Designing a minibinder against an HxlR-type protein

A proline sits in a loop on the target, next to a second proline, offering a rigid, nonpolar surface beside a more polar patch of tyrosine, serine and arginine. The target is an HxlR-type helix-turn-helix protein from Bacillota, and the binder is a 69-residue miniprotein that meets it with two helices.

Target sequence: MAESNKKTFYCNVELSLDIIGGKWKPLIIHHIGGAGVIRYGQLKRKIPNINERVLSRQLRELEEANLIQRKIYDEVPPRVEYSLIGMGKTLVPILNELGSWGAEYNQTYQHGEVDFENEYTE

Starting binder: MKKLSPKEKKEAEVLLLESTSAKQDAIKQRAERELAKGENVEAKKAMFDRMLADLSADYKRKKAEIKAA

Backbone model:
């Protein structure tokens, strides 16, 4: 009866990781969501360890997954912005909870330090 | 050979667009800071306008090169 070519997953966590897993995609979604609308250069500065080719590929994959949109302003030279769309917006509270878990873990085990710097304050 | 597949052309065009947008942002942020100082405003405006025009010309040239590849 079933004749789907779709992947089989053995739990919803596995499914979710197939969509937004890896080192970079959750970070990208988190920062786009926090900014509302963000330009490529601004996003790159919020994730300083990612190189441009990787960031560009991750953004393309998130766009193909219908989680973000790219808006190109037809000006000279062109300007590009990113924002969350659809189910991409619903990931914000989920990632905030993930961050809360990480903060609690770190309070218990002193895994590392979190640098909240990078807000422009003038 | 410098032949690119349609997928490679699309990826190159997106990266070019993104990097150009980042350079444009950097120029505009620098211009905002420099013009806010209030000195040599006309000369500074002319300089930053030239930088943006050069960036646009560079973008158009590189985009054409990717399409032709």
């Amino acid at each position: 009866m079933a004749e789907s070519n779709k992947k089989t997953f053995y739990c919803n966590v596995e499914l979710s990781l197939d969509i937004i897993g890896g080192k970079w995609k959750p970070l990208i979604i988190h920062h786009i969501g926090g900014a509302g609308v963000i330009r490529y250069g601004q996003l790159k500065r919020k994730i300083p360890n990612i190189n441009e080719r990787v960031l560009s590929r991750q953004l393309r994959e998130l766009e193909e997954a219908n989680l973000i949109q790219r808006k190109i302003y037809d000006e000279v030279p062109p300007r590009v912005e990113y924002s969350l769309i659809g189910m991409g917006k619903t990931l914000v509270p989920i990632l905030n909870e993930l961050g809360s878990w990480g903060a609690e873990y770190n309070q218990t085990y002193q895994h590392g330090e979190v640098d909240f710097e990078n807000e422009y304050t003038e | 050979m410098k032949k690119l597949s349609p997928k490679e052309k699309k990826e190159a065009e997106v990266l070019l667009l993104e990097s150009t947008s980042a350079k444009q942002d950097a120029i505009k942020q620098r211009a905002e800071r420099e013009l806010a100082k209030g000195e040599n405003v006309e000369a500074k405006k002319a300089m930053f306008d030239r930088m943006l025009a050069d960036l646009s010309a560079d973008y158009k040239r590189k985009k054409a090169e990717i399409k032709a590849a």

All structures and binding outcomes here come from computation, not measurement. Each variant changes the binder and is compared with the parent, the best design so far.

What do E18H and S56F do together? In the binder's first helix, Glu18 rests against the target's Tyr40 and hydrogen bonds to its Ser56 and Tyr82. The binder's own Ser56, in the second helix, touches target Pro77.

Prediction: The variant ranks lower, with no reliable pose. Losing the glutamate's hydrogen bonds may be responsible, but the two changes cannot be separated.

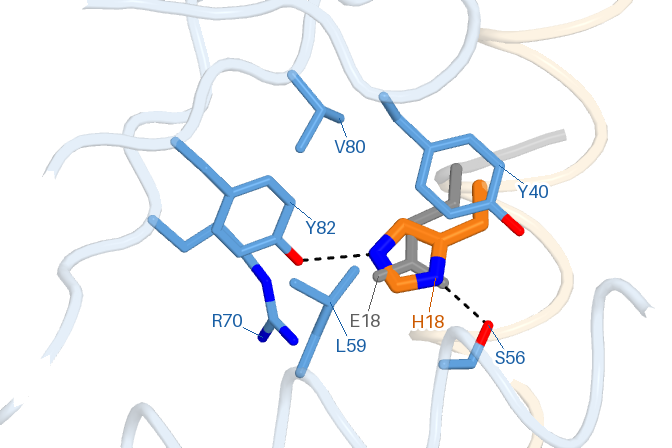
E18H near target Tyr40, Ser56 and Tyr82, with the old side chain gray, the new one orange and target residues blue. Dashes in these pictures mark polar contacts in a single prediction; the description keeps to bonds found in a majority of the models.

What about E18I alone, which puts a branched hydrocarbon where the glutamate meets target Tyr40, Ser56 and Tyr82?

Prediction: This change is predicted to diminish binding, and the binder's placement is again uncertain. Isoleucine cannot accept hydrogen bonds, so it probably leaves the target's hydroxyls without a partner.

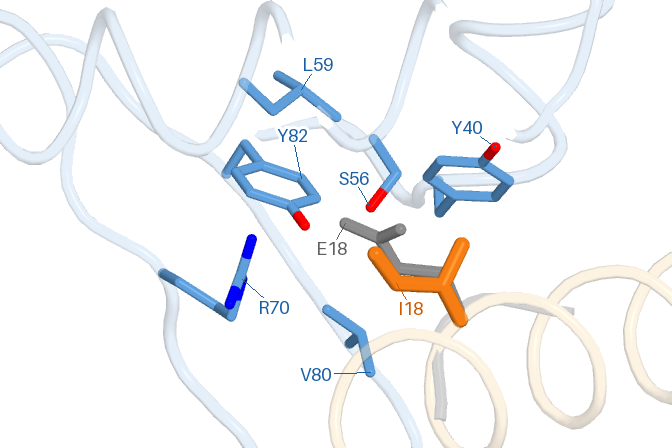
E18I with target Tyr40, Ser56 and Tyr82.

How does L15F fare? Binder Leu15, in the first helix, lies against target Glu52 and Arg53.

Prediction: The ranking is about level, and the parent stays. Phenylalanine keeps those neighbors and reaches target Ser56, but this polar surface seems to offer little reward for extra hydrophobic bulk.

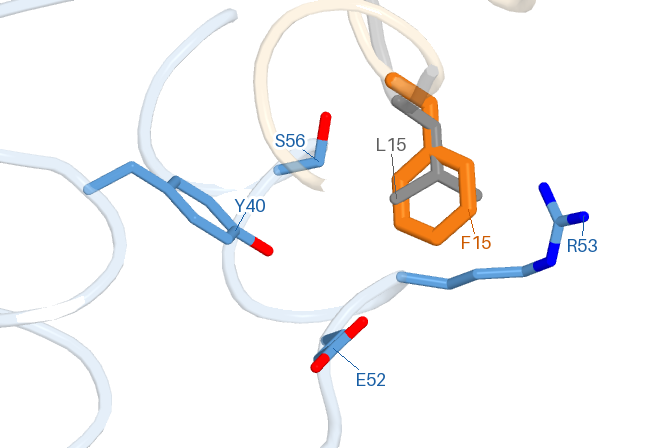
L15F beside target Glu52, Arg53 and Ser56.

What happens with L52I and L55S, which replace second-helix leucines that both touch target Pro77?

Prediction: Predicted affinity is essentially unchanged, so neither change is kept. Both new residues lose steady contact with the target, and binder Ser21 and Gln24 lose hydrogen bonds to its backbone. Those interactions appear dispensable in this variant.

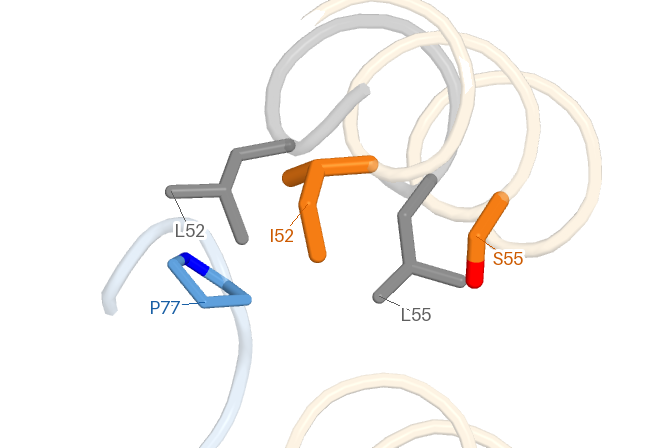
L52I and L55S near target Pro77.

What follows from T20Y with K37A? Both lie in the binder's first helix, where Thr20 touches target Pro77 and Lys37 has no lasting target contact.

Prediction: The modelled interface improves, and this becomes the parent. Tyr20 sits against Pro77, while Ala37 makes no steady contact. Binder Ser19 gains a hydrogen bond to target Glu52, Ser21 gains one to the backbone of target Pro78, and binder Tyr59 reaches target Val76. Aromatic rings pack well on proline, making Tyr20 a plausible contributor, though it is not tested alone.

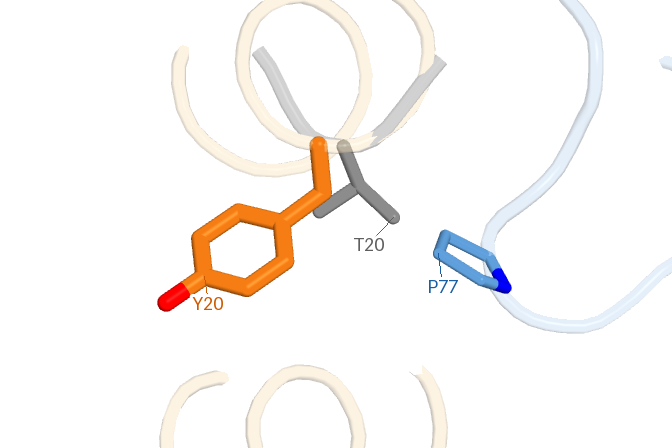
T20Y beside target Pro77.

How do E13Y and A22S compare? In the first helix, Glu13 makes no regular target contact and Ala22 only grazes target Tyr40 and Gly41.

Prediction: The pair ranks lower. Ser22 hydrogen bonds to the Gly41 backbone, Tyr13 finds no steady partner, and binder Leu17 loses contact with target Val80. That lost packing may matter, but the contacts do not show which change is responsible.

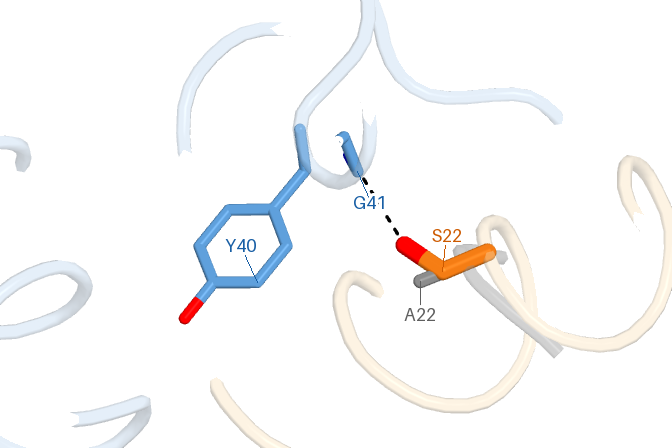
A22S next to target Tyr40 and Gly41.

What is the effect of Q24E, where the first-helix glutamine hydrogen bonds to the backbone of target Pro77?

Prediction: Predicted affinity decreases. Glu24 still touches the proline, but a charged carboxylate cannot donate a hydrogen bond to its carbonyl. Salt bridges from binder Glu11 to target Arg60 and binder Lys28 to target Glu75 also disappear. In this pose, the new charge seems to lack a partner.

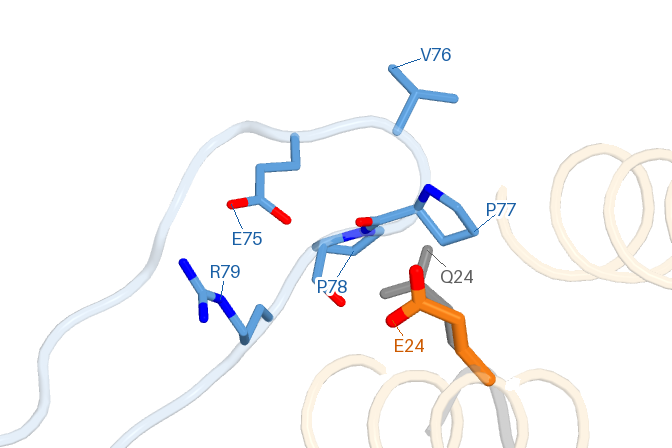
Q24E by the target stretch from Glu75 to Arg79.

What if E11K and Y20R put positive charges on the first helix? Binder Glu11 forms a salt bridge with target Arg60, and Tyr20 rests on target Pro77.

Prediction: The variant ranks far lower and yields no trustworthy pose. Repulsion from the arginine-rich site is a reasonable guess, although losing the aromatic ring could also contribute.

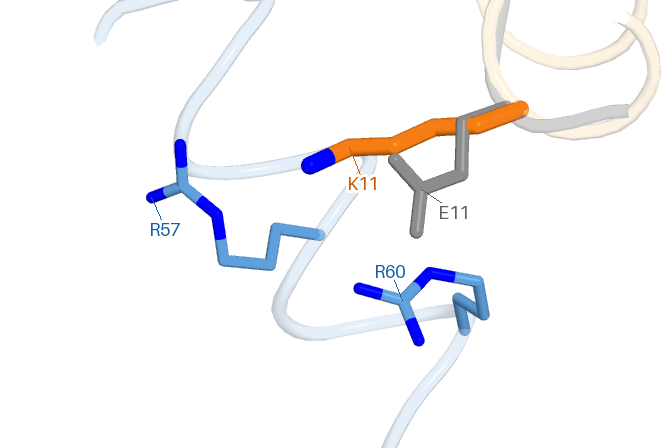
E11K laid onto the earlier design's pose, with target Arg57 and Arg60.

What comes of combining P6N, A22S and S56Y? In the first helix, Pro6 has no steady target contact and Ala22 brushes target Tyr40 and Gly41. In the second, binder Ser56 now touches target Val76 and hydrogen bonds to its backbone.

Prediction: The trio is predicted to boost binding greatly, and all three changes carry forward. Tyr56 spreads across target Val76, Pro77 and Pro78. Ser22 packs against Tyr40 and hydrogen bonds to target Glu52, while Asn6 has no steady partner.

The pose also shifts. Binder Ser21 gains contact with Tyr40 and a hydrogen bond to the Gly41 backbone, and binder Asp25 meets Gly41. Binder Glu11, Leu15 and Glu18 give up packing against target Arg60, Glu52 and Ser56, respectively. Covering the proline loop may favor this new seating, but no single change can take the credit, and A22S has also appeared in a lower-ranked variant.

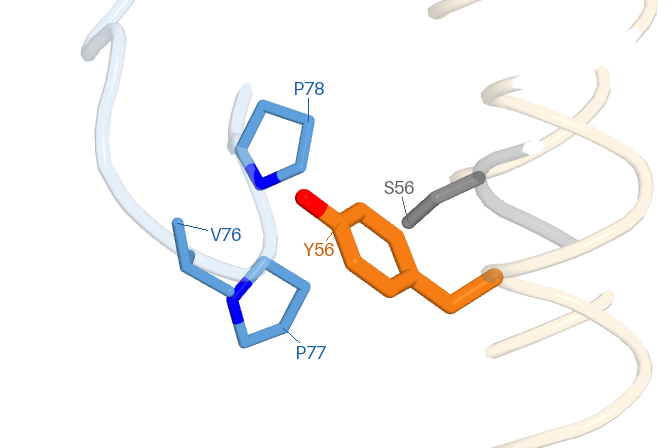
S56Y with target Val76, Pro77 and Pro78.

Where do E18N, S19N and Y59F lead? Binder Glu18 now has a salt bridge to target Arg60 alongside its contacts with target Tyr40, Ser56 and Tyr82. Neighboring Ser19 skims target Glu52, and second-helix Tyr59 touches target Pro78.

Prediction: The modelled interface deteriorates sharply, leaving no dependable pose. Asparagine is shorter than glutamate and uncharged, so E18N is a likely culprit, though the other changes may share the cost.

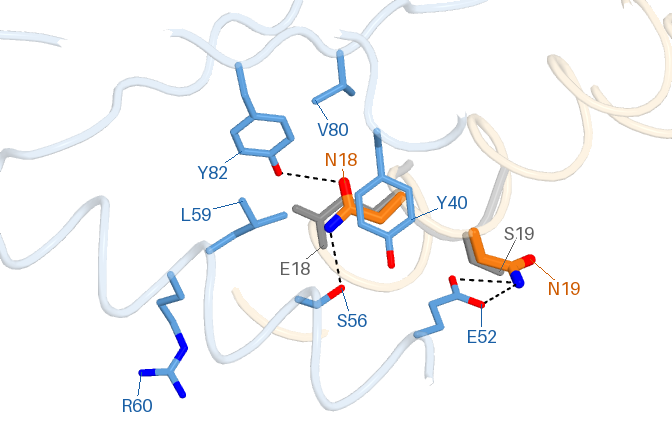
E18N and S19N near target Tyr40, Glu52, Ser56, Arg60 and Tyr82.

How does the binder respond to L15Y with Y56F? Leu15 now makes only glancing contact with target Ser56 and Arg60, while binder Tyr56 covers target Val76, Pro77 and Pro78.

Prediction: Predicted affinity decreases steeply. Phe56 keeps the same loop contacts, and Tyr15 lies against target Glu52, Arg53 and Ser56. Binder Glu18 regains packing on target Ser56 and Asp25 pairs with target Arg39, but Ser21 leaves target Tyr40. This resembles the earlier pose, so the bulk at position 15 or the missing hydroxyl at 56 may disturb the new seating.

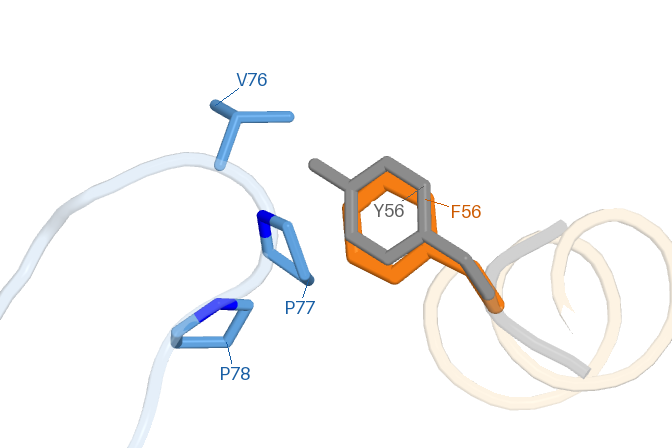
Y56F beside target Val76, Pro77 and Pro78.

What does Q24E do in this parent, where binder Gln24 lightly touches target Arg39 and Pro77?

Prediction: It ranks higher and becomes the new parent. Glu24 forms a salt bridge with Arg39. The same change ranked lower before the pose shifted, and the likely difference is that there is now no backbone hydrogen bond to sacrifice and a positive charge within reach.

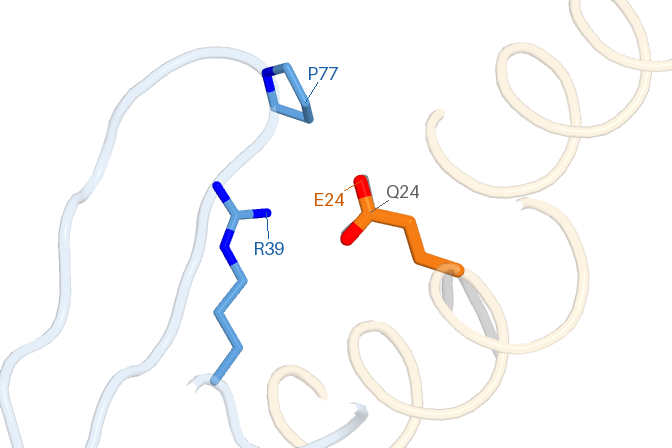
Q24E with target Arg39 and Pro77.

What about L17I? Binder Leu17, in the first helix, nestles among target Ile72, Pro78, Arg79 and Val80.

Prediction: The swap is predicted to diminish binding severely. Ile17 retains only Val80, and binder Lys63 loses its salt bridge to target Asp74. The two side chains are isomers, but isoleucine branches nearer the backbone and apparently cannot fill the same space.

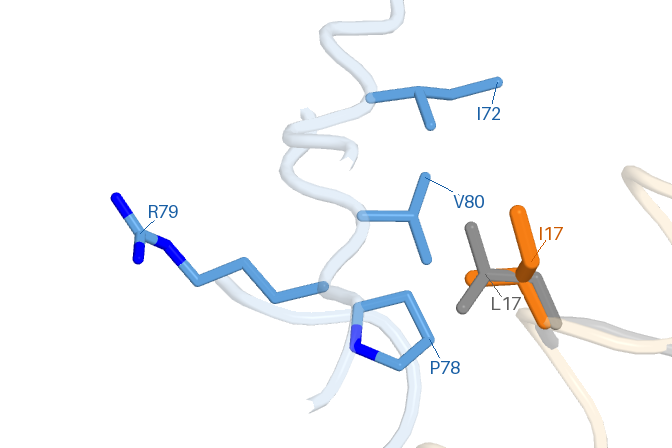
L17I among target Ile72, Pro78, Arg79 and Val80.

How does E18L fare, placing leucine where the glutamate touches target Tyr40 and bonds with target Ser56, Tyr82 and Arg60?

Prediction: The variant ranks much lower. Leu18 packs against target Tyr40, Ser56 and Val80 but makes none of the polar bonds. Binder Ser19 and Ser21 also lose hydrogen bonds to target Glu52 and Gly41, while binder Glu11 recovers its salt bridge to Arg60. As with isoleucine, hydrophobic bulk seems a poor substitute for the carboxylate.

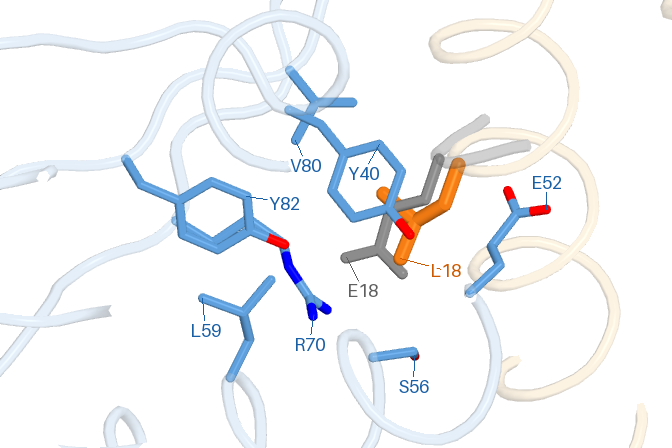
E18L near target Tyr40, Ser56, Val80 and Tyr82.

What do E13Y and M51L bring? Neither first-helix Glu13 nor second-helix Met51 steadily touches the target.

Prediction: The modelled interface holds about even, and the parent stays. Tyr13 reaches target Ile72, Leu51 has no steady contact, and binder Ser19 loses its hydrogen bond to target Glu52. The gain and loss may cancel, or both may be minor.

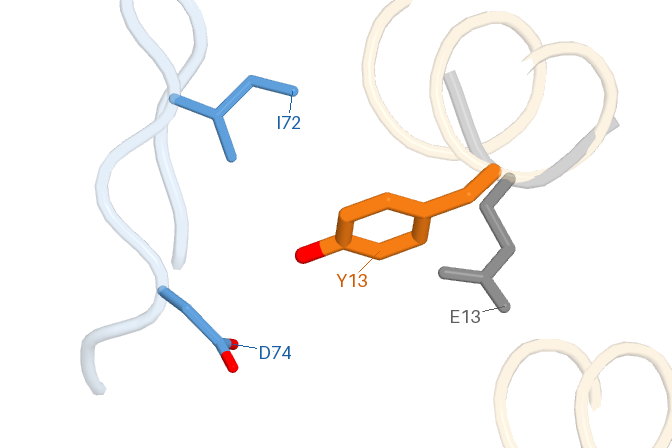
E13Y near target Ile72 and Asp74.

And K10Y paired with M51L? Like Met51, Lys10 in the first helix has no consistent target partner.

Prediction: There is little difference in rank, so neither change is carried forward. Tyr10 touches target Ile72, and Leu51 again makes no steady contact. Extra packing at this edge of the site seems to add little.

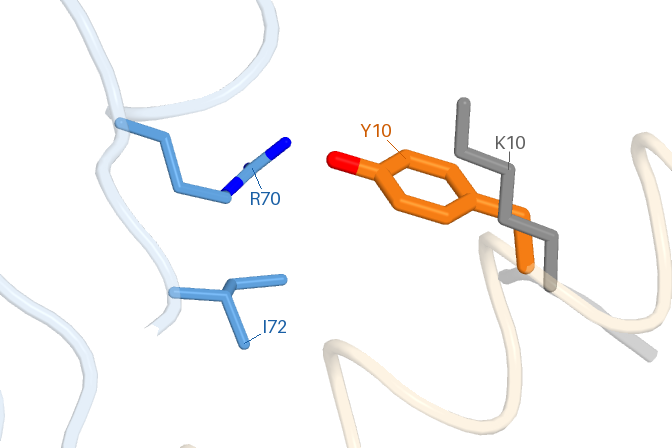
K10Y near target Arg70 and Ile72.

The best design overall carries P6N, T20Y, A22S, Q24E, K37A and S56Y. It ranks far higher than the start, and its interface is predicted with confidence.

Final binder: MKKLSNKEKKEAEVLLLESYSSKEDAIKQRAERELAAGENVEAKKAMFDRMLADLYADYKRKKAEIKAA

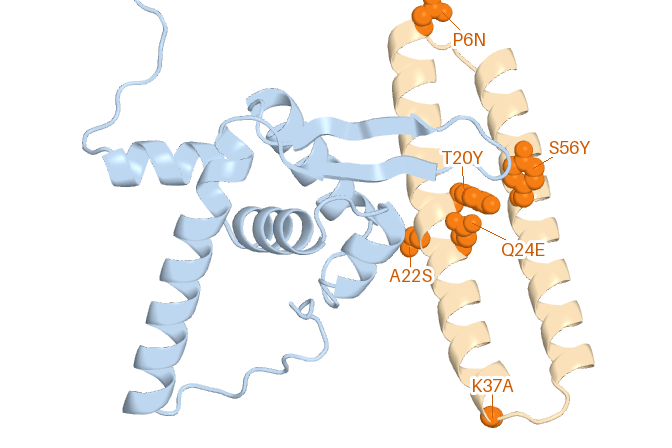
The final complex, with the target pale blue, the binder pale orange and side chains that differ from the start as orange spheres.

For this target, the predictions favor keeping binder Glu18, whose carboxylate links target Ser56, Tyr82 and Arg60, and binder Leu17, whose shape fits among target Ile72, Pro78, Arg79 and Val80. The best design covers the target's Val76 to Pro78 loop with tyrosines at binder positions 20, 56 and 59, though their individual contributions are unresolved. Small serines at 19, 21 and 22 supply hydrogen bonds to target Glu52 and the Gly41 backbone.

Acidic side chains suit the nearby arginines when the pose brings them together, as with binder Glu24 and target Arg39, or binder Asp25 and target Arg45. The predictions argue against replacing Glu18 or putting isoleucine at 17. More tentatively, they discourage positive charges at 11 and 20 together, and L15Y combined with Y56F. Aromatic rings at 10 and 13 add contact without a clear predicted gain.